# Changing a nanobody's interface with an X8 domain

The binder covers a patch of an X8 domain-containing protein from Liliopsida, the monocots. This surface combines helices and loops, which carry tyrosines and small or aliphatic residues, with a strand near the C-terminus where charged and hydrophobic side chains sit together.

Target: MASHAGRLLLLLALAAALAGRSEGAWCVCRPDLPDATLQRTLDYACGSAADCKPIQRNAACFAPDTVKAHCSYAVNSYYQRSGQNPLACVFSSTAVISSTDPSTNGCKYPATPRIVEH

Starting nanobody: QVQLQESGGGLVQAGGSLRLSCAASGSSSITIVMGWYRQAPGKQRELLASITGNGNTEYADSVKDRFTISRDNAKNTVYLQINSLKPEDTAVYYCNSLTLSSGEEAHRYWGQGTQVTVSS

The two are predicted to dock like this:
Amino acid sequence: MASHAGRLLLLLALAAALAGRSEGAWCVCRPDLPDATLQRTLDYACGSAADCKPIQRNAACFAPDTVKAHCSYAVNSYYQRSGQNPLACVFSSTAVISSTDPSTNGCKYPATPRIVEH
Amino acid sequence: QVQLQESGGGLVQAGGSLRLSCAASGSSSITIVMGWYRQAPGKQRELLASITGNGNTEYADSVKDRFTISRDNAKNTVYLQINSLKPEDTAVYYCNSLTLSSGEEAHRYWGQGTQVTVSS
């Protein structure tokens, strides 16, 4: 039997959906860490599963040209391609899951994972 | 195309141990995360452990003290050490991989499974 608290949480989630609010999840780099640390995270993500073409020079997400911004884009690309697996947002404790869309004008972060099942 | 090959299952006495292996093969692939699952007859498949390409691990609470996932990147192989086995651990154990192939999409692959049977 579902608990009263469990039913209440389900009802609140349904009400949020009916109100049209987004429940998206993103992975972003911790802004309190040094650039050298975040650069290693950025390099790992881009060398692995992230699509880092959008943060290259002259691409839509290049600005702002900071390690923090590029790191966040890269870890999020990696995370979304993982199907939002929580382990895919750890990055040696340099990234965190966010419920706030980090997109800006001109730079859209992925939020819809696509996995081909075999 | 990625192929996953499990091995290491079998019959073992309660209290015993096994090491399961999952070898990944295929061209042009980057592994994002690999995991071990199990499914007993009449039950839902359950995630036991996961490991990412850079070595981060996570375990289900039910097996946290007894199971260890590890990775040999040179062999592109993931292991699951399963200790202190109990009859309720009897199940088919599956390896799962989420990988990038030559395209931009992530692909999820499953192995065929390996039977683990724990006798009392």

All structures and effects on binding here are computed, not measured. Numbering runs sequentially along each chain, without an antibody scheme. Changes are always in the binder, and each mutant is compared with the reference, the best design so far.

## A106G and H107I

In CDR3, A106 pairs its backbone with target V116, while H107 packs against target V116 and H118 and hydrogen-bonds to the latter. The double mutant is predicted to bind more weakly than the reference. It finds no reliable pose. Added flexibility or loss of the histidine could unsettle the strand pairing. The starting design remains the reference.

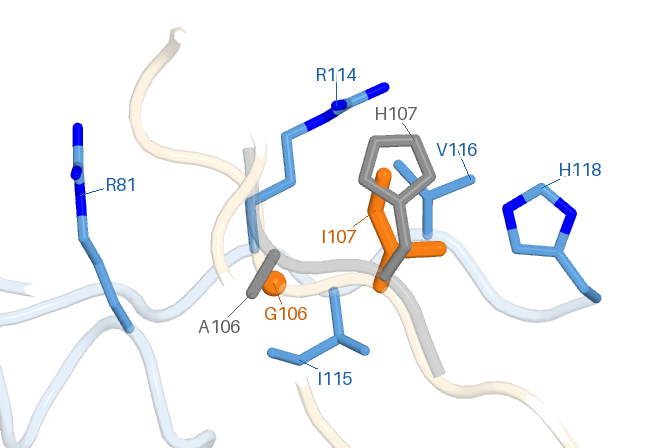
A106G and H107I on the earlier pose near target V116 and H118, with old side chains gray, new ones orange and target residues blue. Here and below, any dashes link polar atoms that lie close in one sampled model; only those that persist from model to model count as bonds in the text.

## T52F

T52 in CDR2 only grazes target L87. Should T52F be made, recognition is predicted to improve. The phenylalanine packs against target Y78 and A88, probably filling hydrophobic space that threonine cannot reach. Around it, binder L47 meets target P86, binder S50 hydrogen-bonds to target N85, and binder N54 shifts from target Y44 to S48. T52F enters the reference.

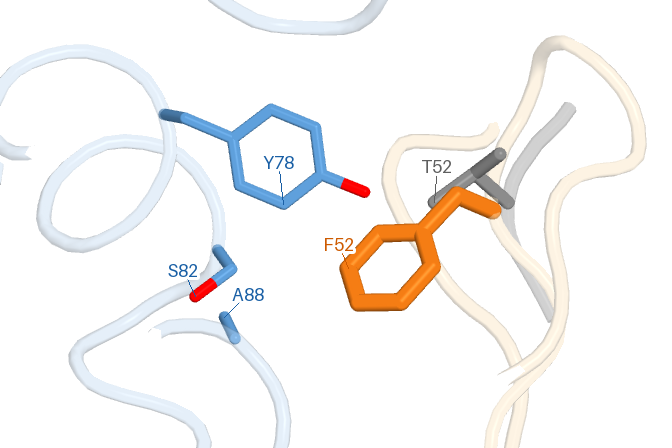
T52F near target Y78, S82 and A88, with the old binder laid onto the new pose.

## I32Q and F52V

I32 in CDR1 rests on target R81, and F52 on target Y78 and A88. If both changes are introduced, the predicted verdict is impairment. Glutamine finds no steady partner, and valine merely brushes target A49. Lost hydrophobic packing is the likely cause, though either position could be responsible. Neither change is kept.

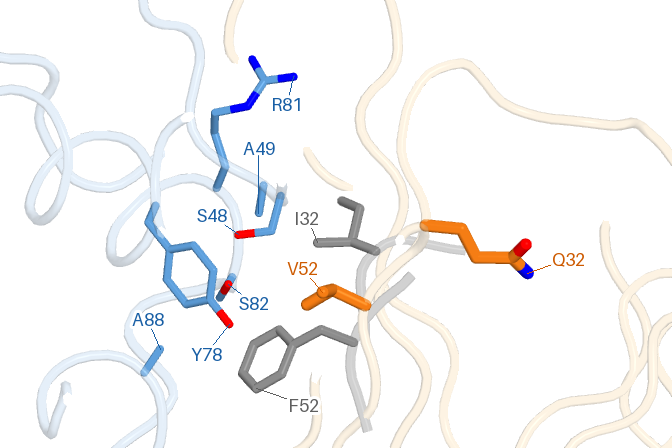
I32Q and F52V near target A49, Y78, R81 and A88.

## Y59I and R108S

Y59 in CDR2 hardly reaches target L87. R108 in CDR3 pairs its backbone with target V116 and H118 and forms a salt bridge with target E117. This mutant is expected to bind on par with the reference, which stands. Isoleucine stays peripheral. Serine keeps the backbone pairing and, along with binder W110, hydrogen-bonds to target E117, so the salt bridge appears replaceable.

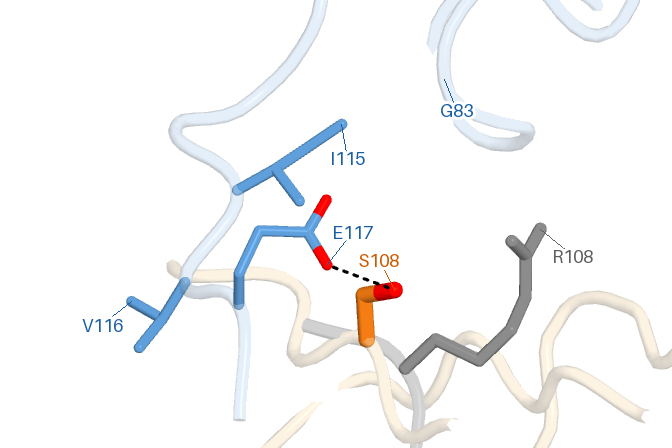
R108S beside target I115, V116 and E117.

## I32P and A106G

I32 touches target R81, while A106 packs on target I115 and pairs with the backbone of target R114 and V116. Should these changes be made, recognition is expected to continue about unaltered. Both side-chain contacts disappear, but the pairing survives, and new contacts, including binder L98 with target I115, may compensate. Glycine's tolerance here casts suspicion on H107I in the first mutant. The reference stays.

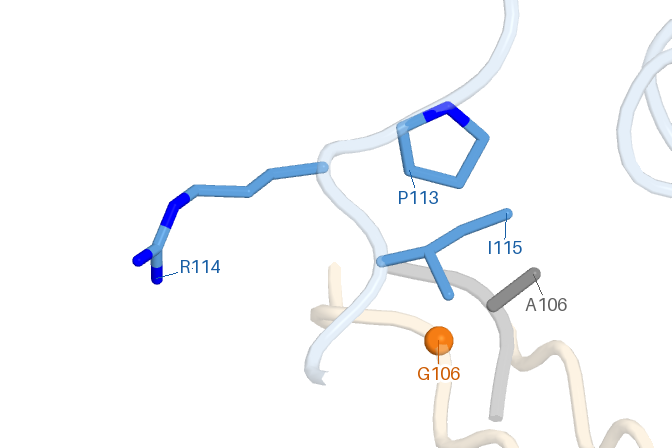
A106G beside target P113, R114 and I115.

## E104R

E104 in CDR3 has no steady target partner. If E104R is introduced, the computed verdict is essentially no change. Arginine finds no partner either, which probably explains why reversing the charge matters so little in this pose. Glutamate is retained.

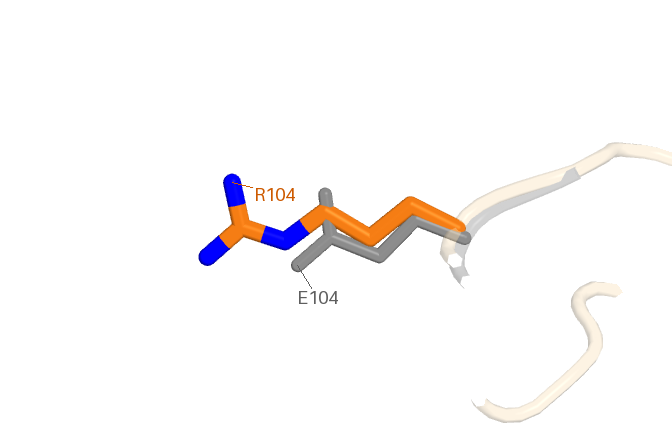
E104R, with no target residue close enough to be drawn.

## N56P

N56 in CDR2 packs against target Y44 and hydrogen-bonds to it. The N56P mutant is predicted to roughly match the reference in binding. Proline settles on target S48, whose backbone gains a hydrogen bond with binder N54, while binder F52 trades target A88 for S82. The loop seems to exchange contacts of similar worth, and N56 stays.

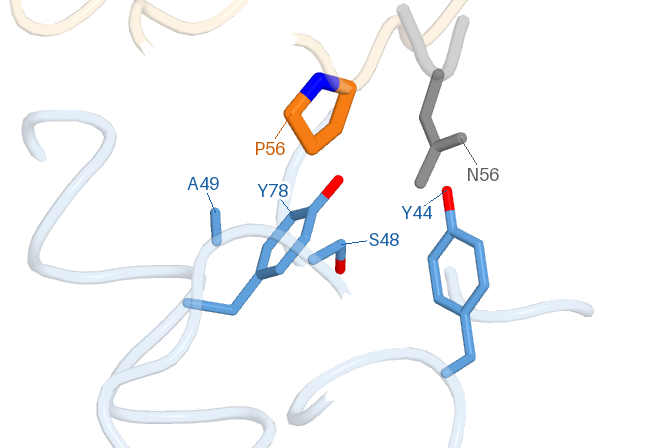
N56P near target Y44, S48, A49 and Y78.

## L98R and A106S

L98 in CDR3 lies on target S82, and A106 sits against the target strand at R114 to V116. Should this pair be made, recognition is predicted to deteriorate. No dependable pose emerges. A long, charged arginine may fit poorly where leucine packed, especially near target R81, but the serine's part cannot be separated here. Both are dropped.

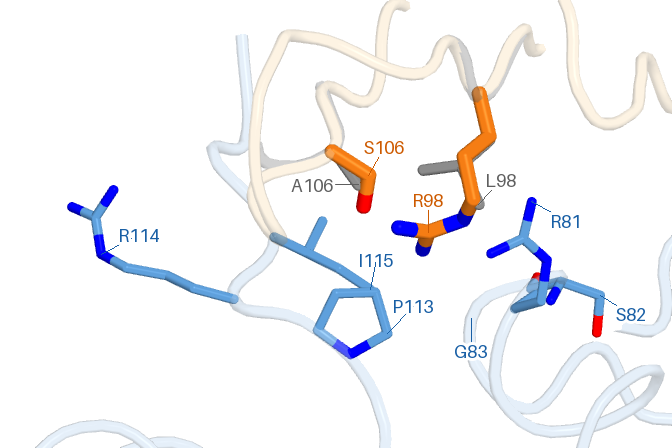
L98R and A106S on the earlier pose, near target R81, S82, R114 and I115.

## E105D and Y109L

In CDR3, E105 packs on target V116 and Y109 on target H118. If both are replaced, the predicted verdict is little change. Aspartate keeps its predecessor's contact and adds a salt bridge to target R114, while leucine still reaches target H118. Exposed salt bridges often gain little over hydration, which may apply here. The reference holds.

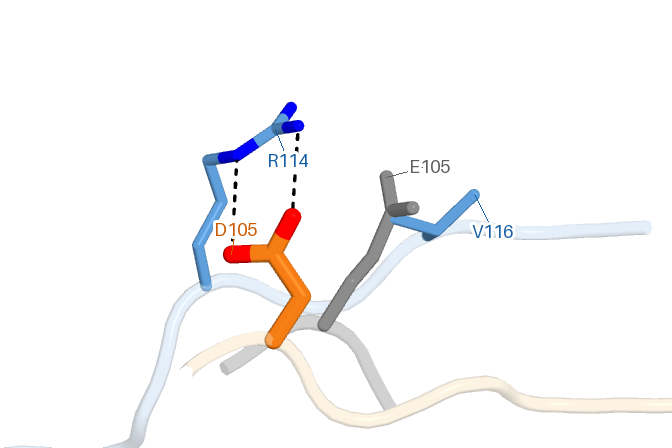
E105D beside target R114 and V116.

## E58I and Y59W

E58 in CDR2 packs on target L87, which Y59 only skims. This mutant is expected to bind less well than the reference. Isoleucine reaches target L87 and A88, and tryptophan remains marginal. Meanwhile binder F52 moves off target A88 toward A49 and S82, and binder L98 loses target S82. The added hydrophobic surface may disturb existing packing, and neither change is kept.

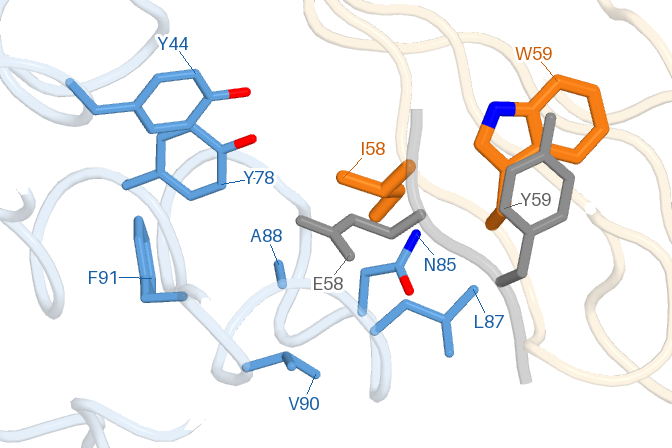
E58I and Y59W near target N85, L87, A88 and V90.

## S50Y and N54R

In CDR2, S50 hydrogen-bonds to target N85, and N54 both bonds to and packs on target S48. Should these changes be made, recognition is expected to worsen. Tyrosine makes broad contact with target N85, L87 and A88, while arginine keeps only the packing. Binder L47, F52 and E58 each lose a contact with that region, suggesting that the ring crowds out its neighbours, though N54R may contribute. The reference is unchanged.

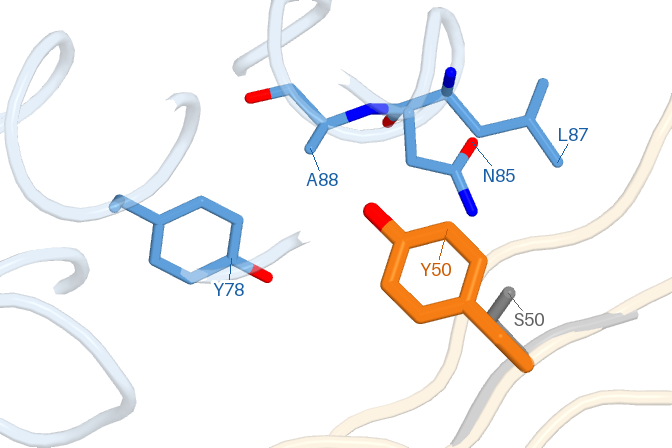
S50Y near target N85, L87 and A88, with the old binder laid onto the new pose.

## L98I and A106S

L98 packs on target S82, while A106 touches target I115 and pairs with the strand's backbone. If these changes are introduced, the predicted verdict is a large improvement. Isoleucine keeps the contact with target S82. Serine still pairs with target V116 and now packs on target R81 and hydrogen-bonds to its backbone, plausibly tying the strand and helix contacts together. Credit cannot be divided, but arginine now looks the likelier problem in the L98R mutant. Both changes enter the reference.

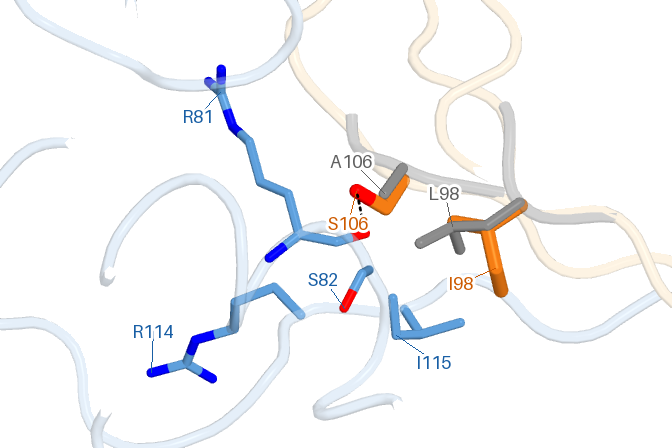
L98I and A106S near target R81, S82, R114 and I115, with the old binder laid onto the new pose.

## F52G and S106D

F52 covers target Y78, L87 and A88, and S106 bonds to the backbone of target R81. This mutant is predicted to bind far more weakly than the reference. Glycine barely reaches target S48. Aspartate forms a salt bridge with target R81 but gives up the bond to its backbone. The new charge pair apparently cannot offset that loss and the missing ring. Both changes are discarded.

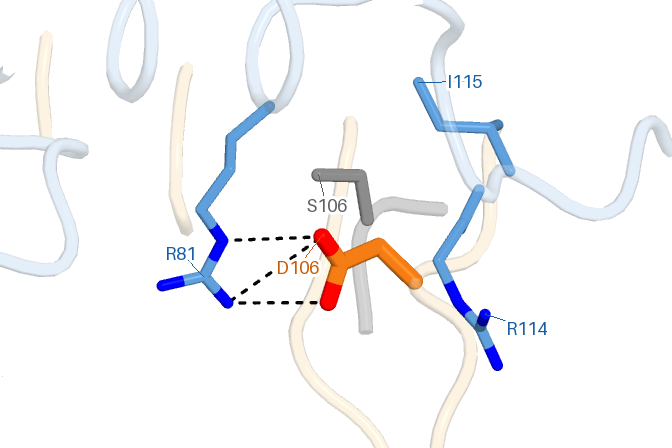
S106D beside target R81, R114 and I115.

## I30T and S106R

I30 in CDR1 has no steady partner, while S106 engages target R81 and V116. Should both be changed, recognition is predicted to deteriorate sharply. Threonine also makes no lasting contact. Arginine keeps the strand pairing but loses the hydrogen bond to target R81 and places like charges together, making it the likelier cause. The reference stands.

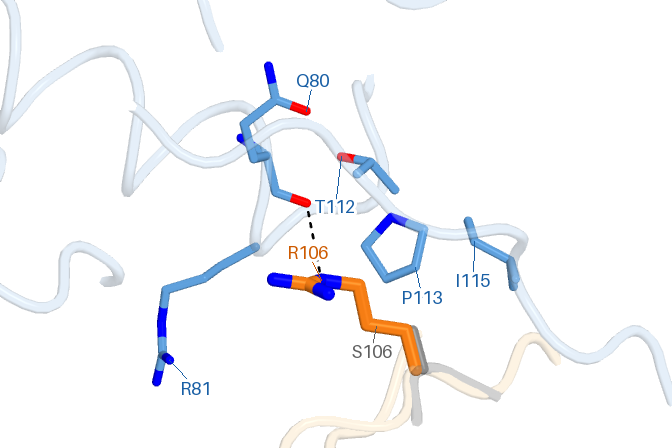
S106R near target Q80, R81 and I115, with the old binder laid onto the new pose.

## I30S and I32M

I30 makes no lasting contact, whereas I32 now packs on target A49, R81 and S82. If these changes are introduced, the computed verdict is improvement. Serine stays clear of the target. Methionine keeps isoleucine's partners and adds target Y78, probably through its longer, flexible chain, although it is not tested alone. The gain comes despite binder E104 losing salt bridges it has formed with target K53 and R81. Both changes join the reference.

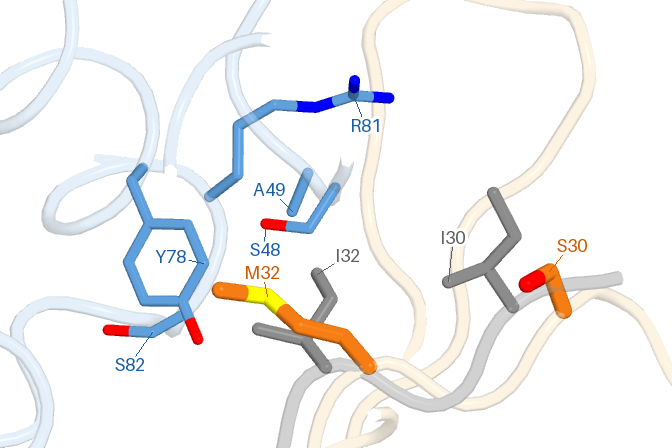
I30S and I32M near target A49, Y78, R81 and S82.

## F52T

F52 packs on target Y78 and A88. The F52T mutant, which restores the original residue, is predicted to show much weaker binding than the reference. Threonine touches only target Y78, binder M32 loses target Y78 and S82, and binder S50 loses its bond to target N85. The ring thus seems to support its neighbours' contacts too, and F52 stays.

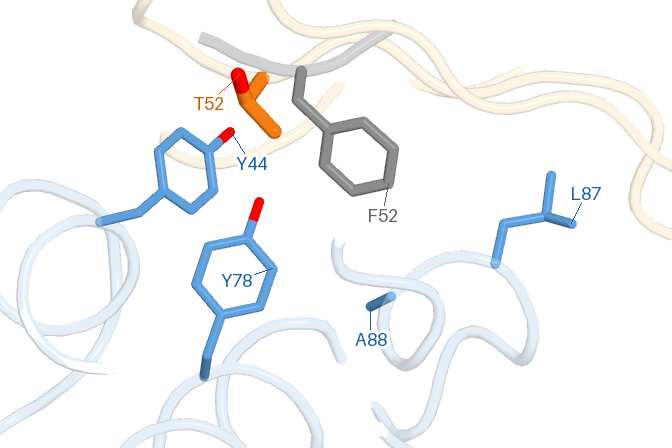
F52T near target Y44, Y78, L87 and A88.

## Y109A

Y109, at the end of CDR3, packs on target H118. Should Y109A be made, recognition is expected to remain much the same. Alanine loses the contact, but binder Q1 packs on that histidine. As with leucine earlier, the ring appears dispensable. The reference keeps Y109.

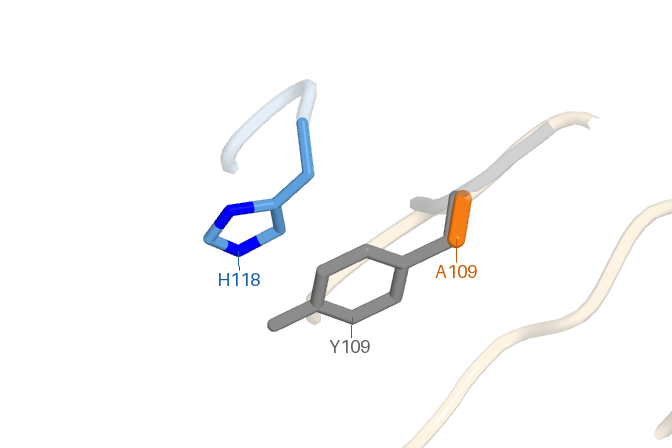
Y109A beside target H118.

## S50W and H107T

S50 bonds to target N85 and packs on target L87, while H107 contacts target V116 and H118. If both changes are introduced, the predicted verdict is severe impairment. The mutant has no trustworthy pose. Tryptophan may overfill the space by the target loop, and threonine may fail to hold the strand, but their effects cannot be separated. Neither is kept.

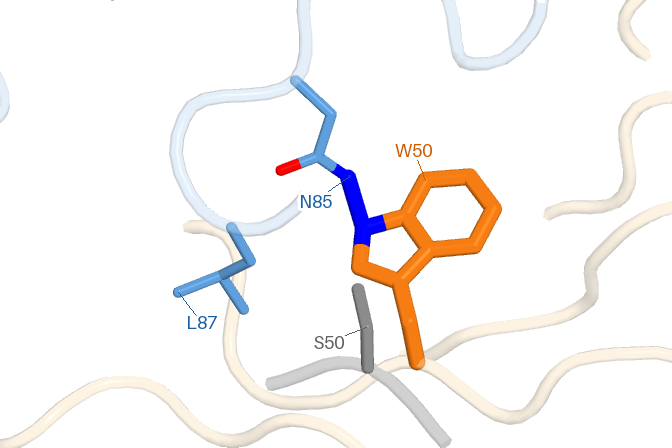
S50W near target N85 and L87.

## The resulting design

The best design carries I30S, I32M, T52F, L98I and A106S, and is predicted to bind far better than the starting nanobody.

Final nanobody: QVQLQESGGGLVQAGGSLRLSCAASGSSSSTMVMGWYRQAPGKQRELLASIFGNGNTEYADSVKDRFTISRDNAKNTVYLQINSLKPEDTAVYYCNSITLSSGEESHRYWGQGTQVTVSS

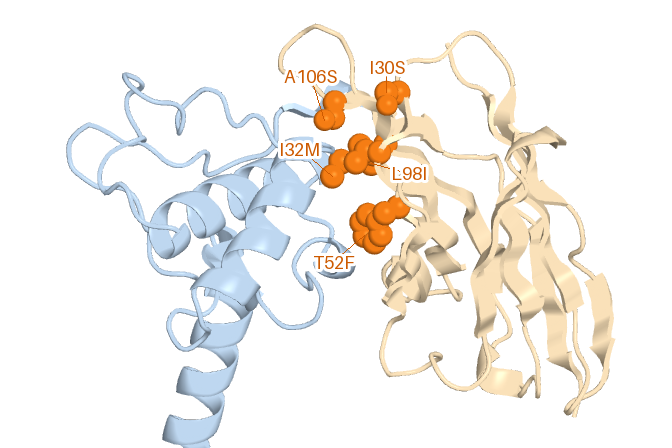
The whole final complex, with the target pale blue, the binder pale orange and the changed side chains as orange spheres.

## What this target wants

The predictions favor hydrophobic packing on the target's helical face. The clearest case is phenylalanine at binder position 52, against target Y78 and A88, whose value is tested alone in both directions. Beside it, they favor methionine at 32 across target A49, Y78, R81 and S82, and isoleucine at 98 on target S82, though each arrives with a second change.

They also favor pairing the backbone of binder residues 106 to 108 with the target strand from R114 to H118. A small hydrogen-bonding serine at 106 adds a link to the backbone of target R81. H107 is worth keeping, since both mutants that replace it lose a reliable pose. Binder positions 56, 104, 105 and 109, and the side chain at 108, look more forgiving.

The predictions argue against shrinking F52 and, on evidence from paired changes, against aromatic bulk at 50, arginine at 98 and charge at 106. Extra salt bridges bring no evident predicted gain, and new contacts that displace a neighbour's packing can leave predicted binding weaker.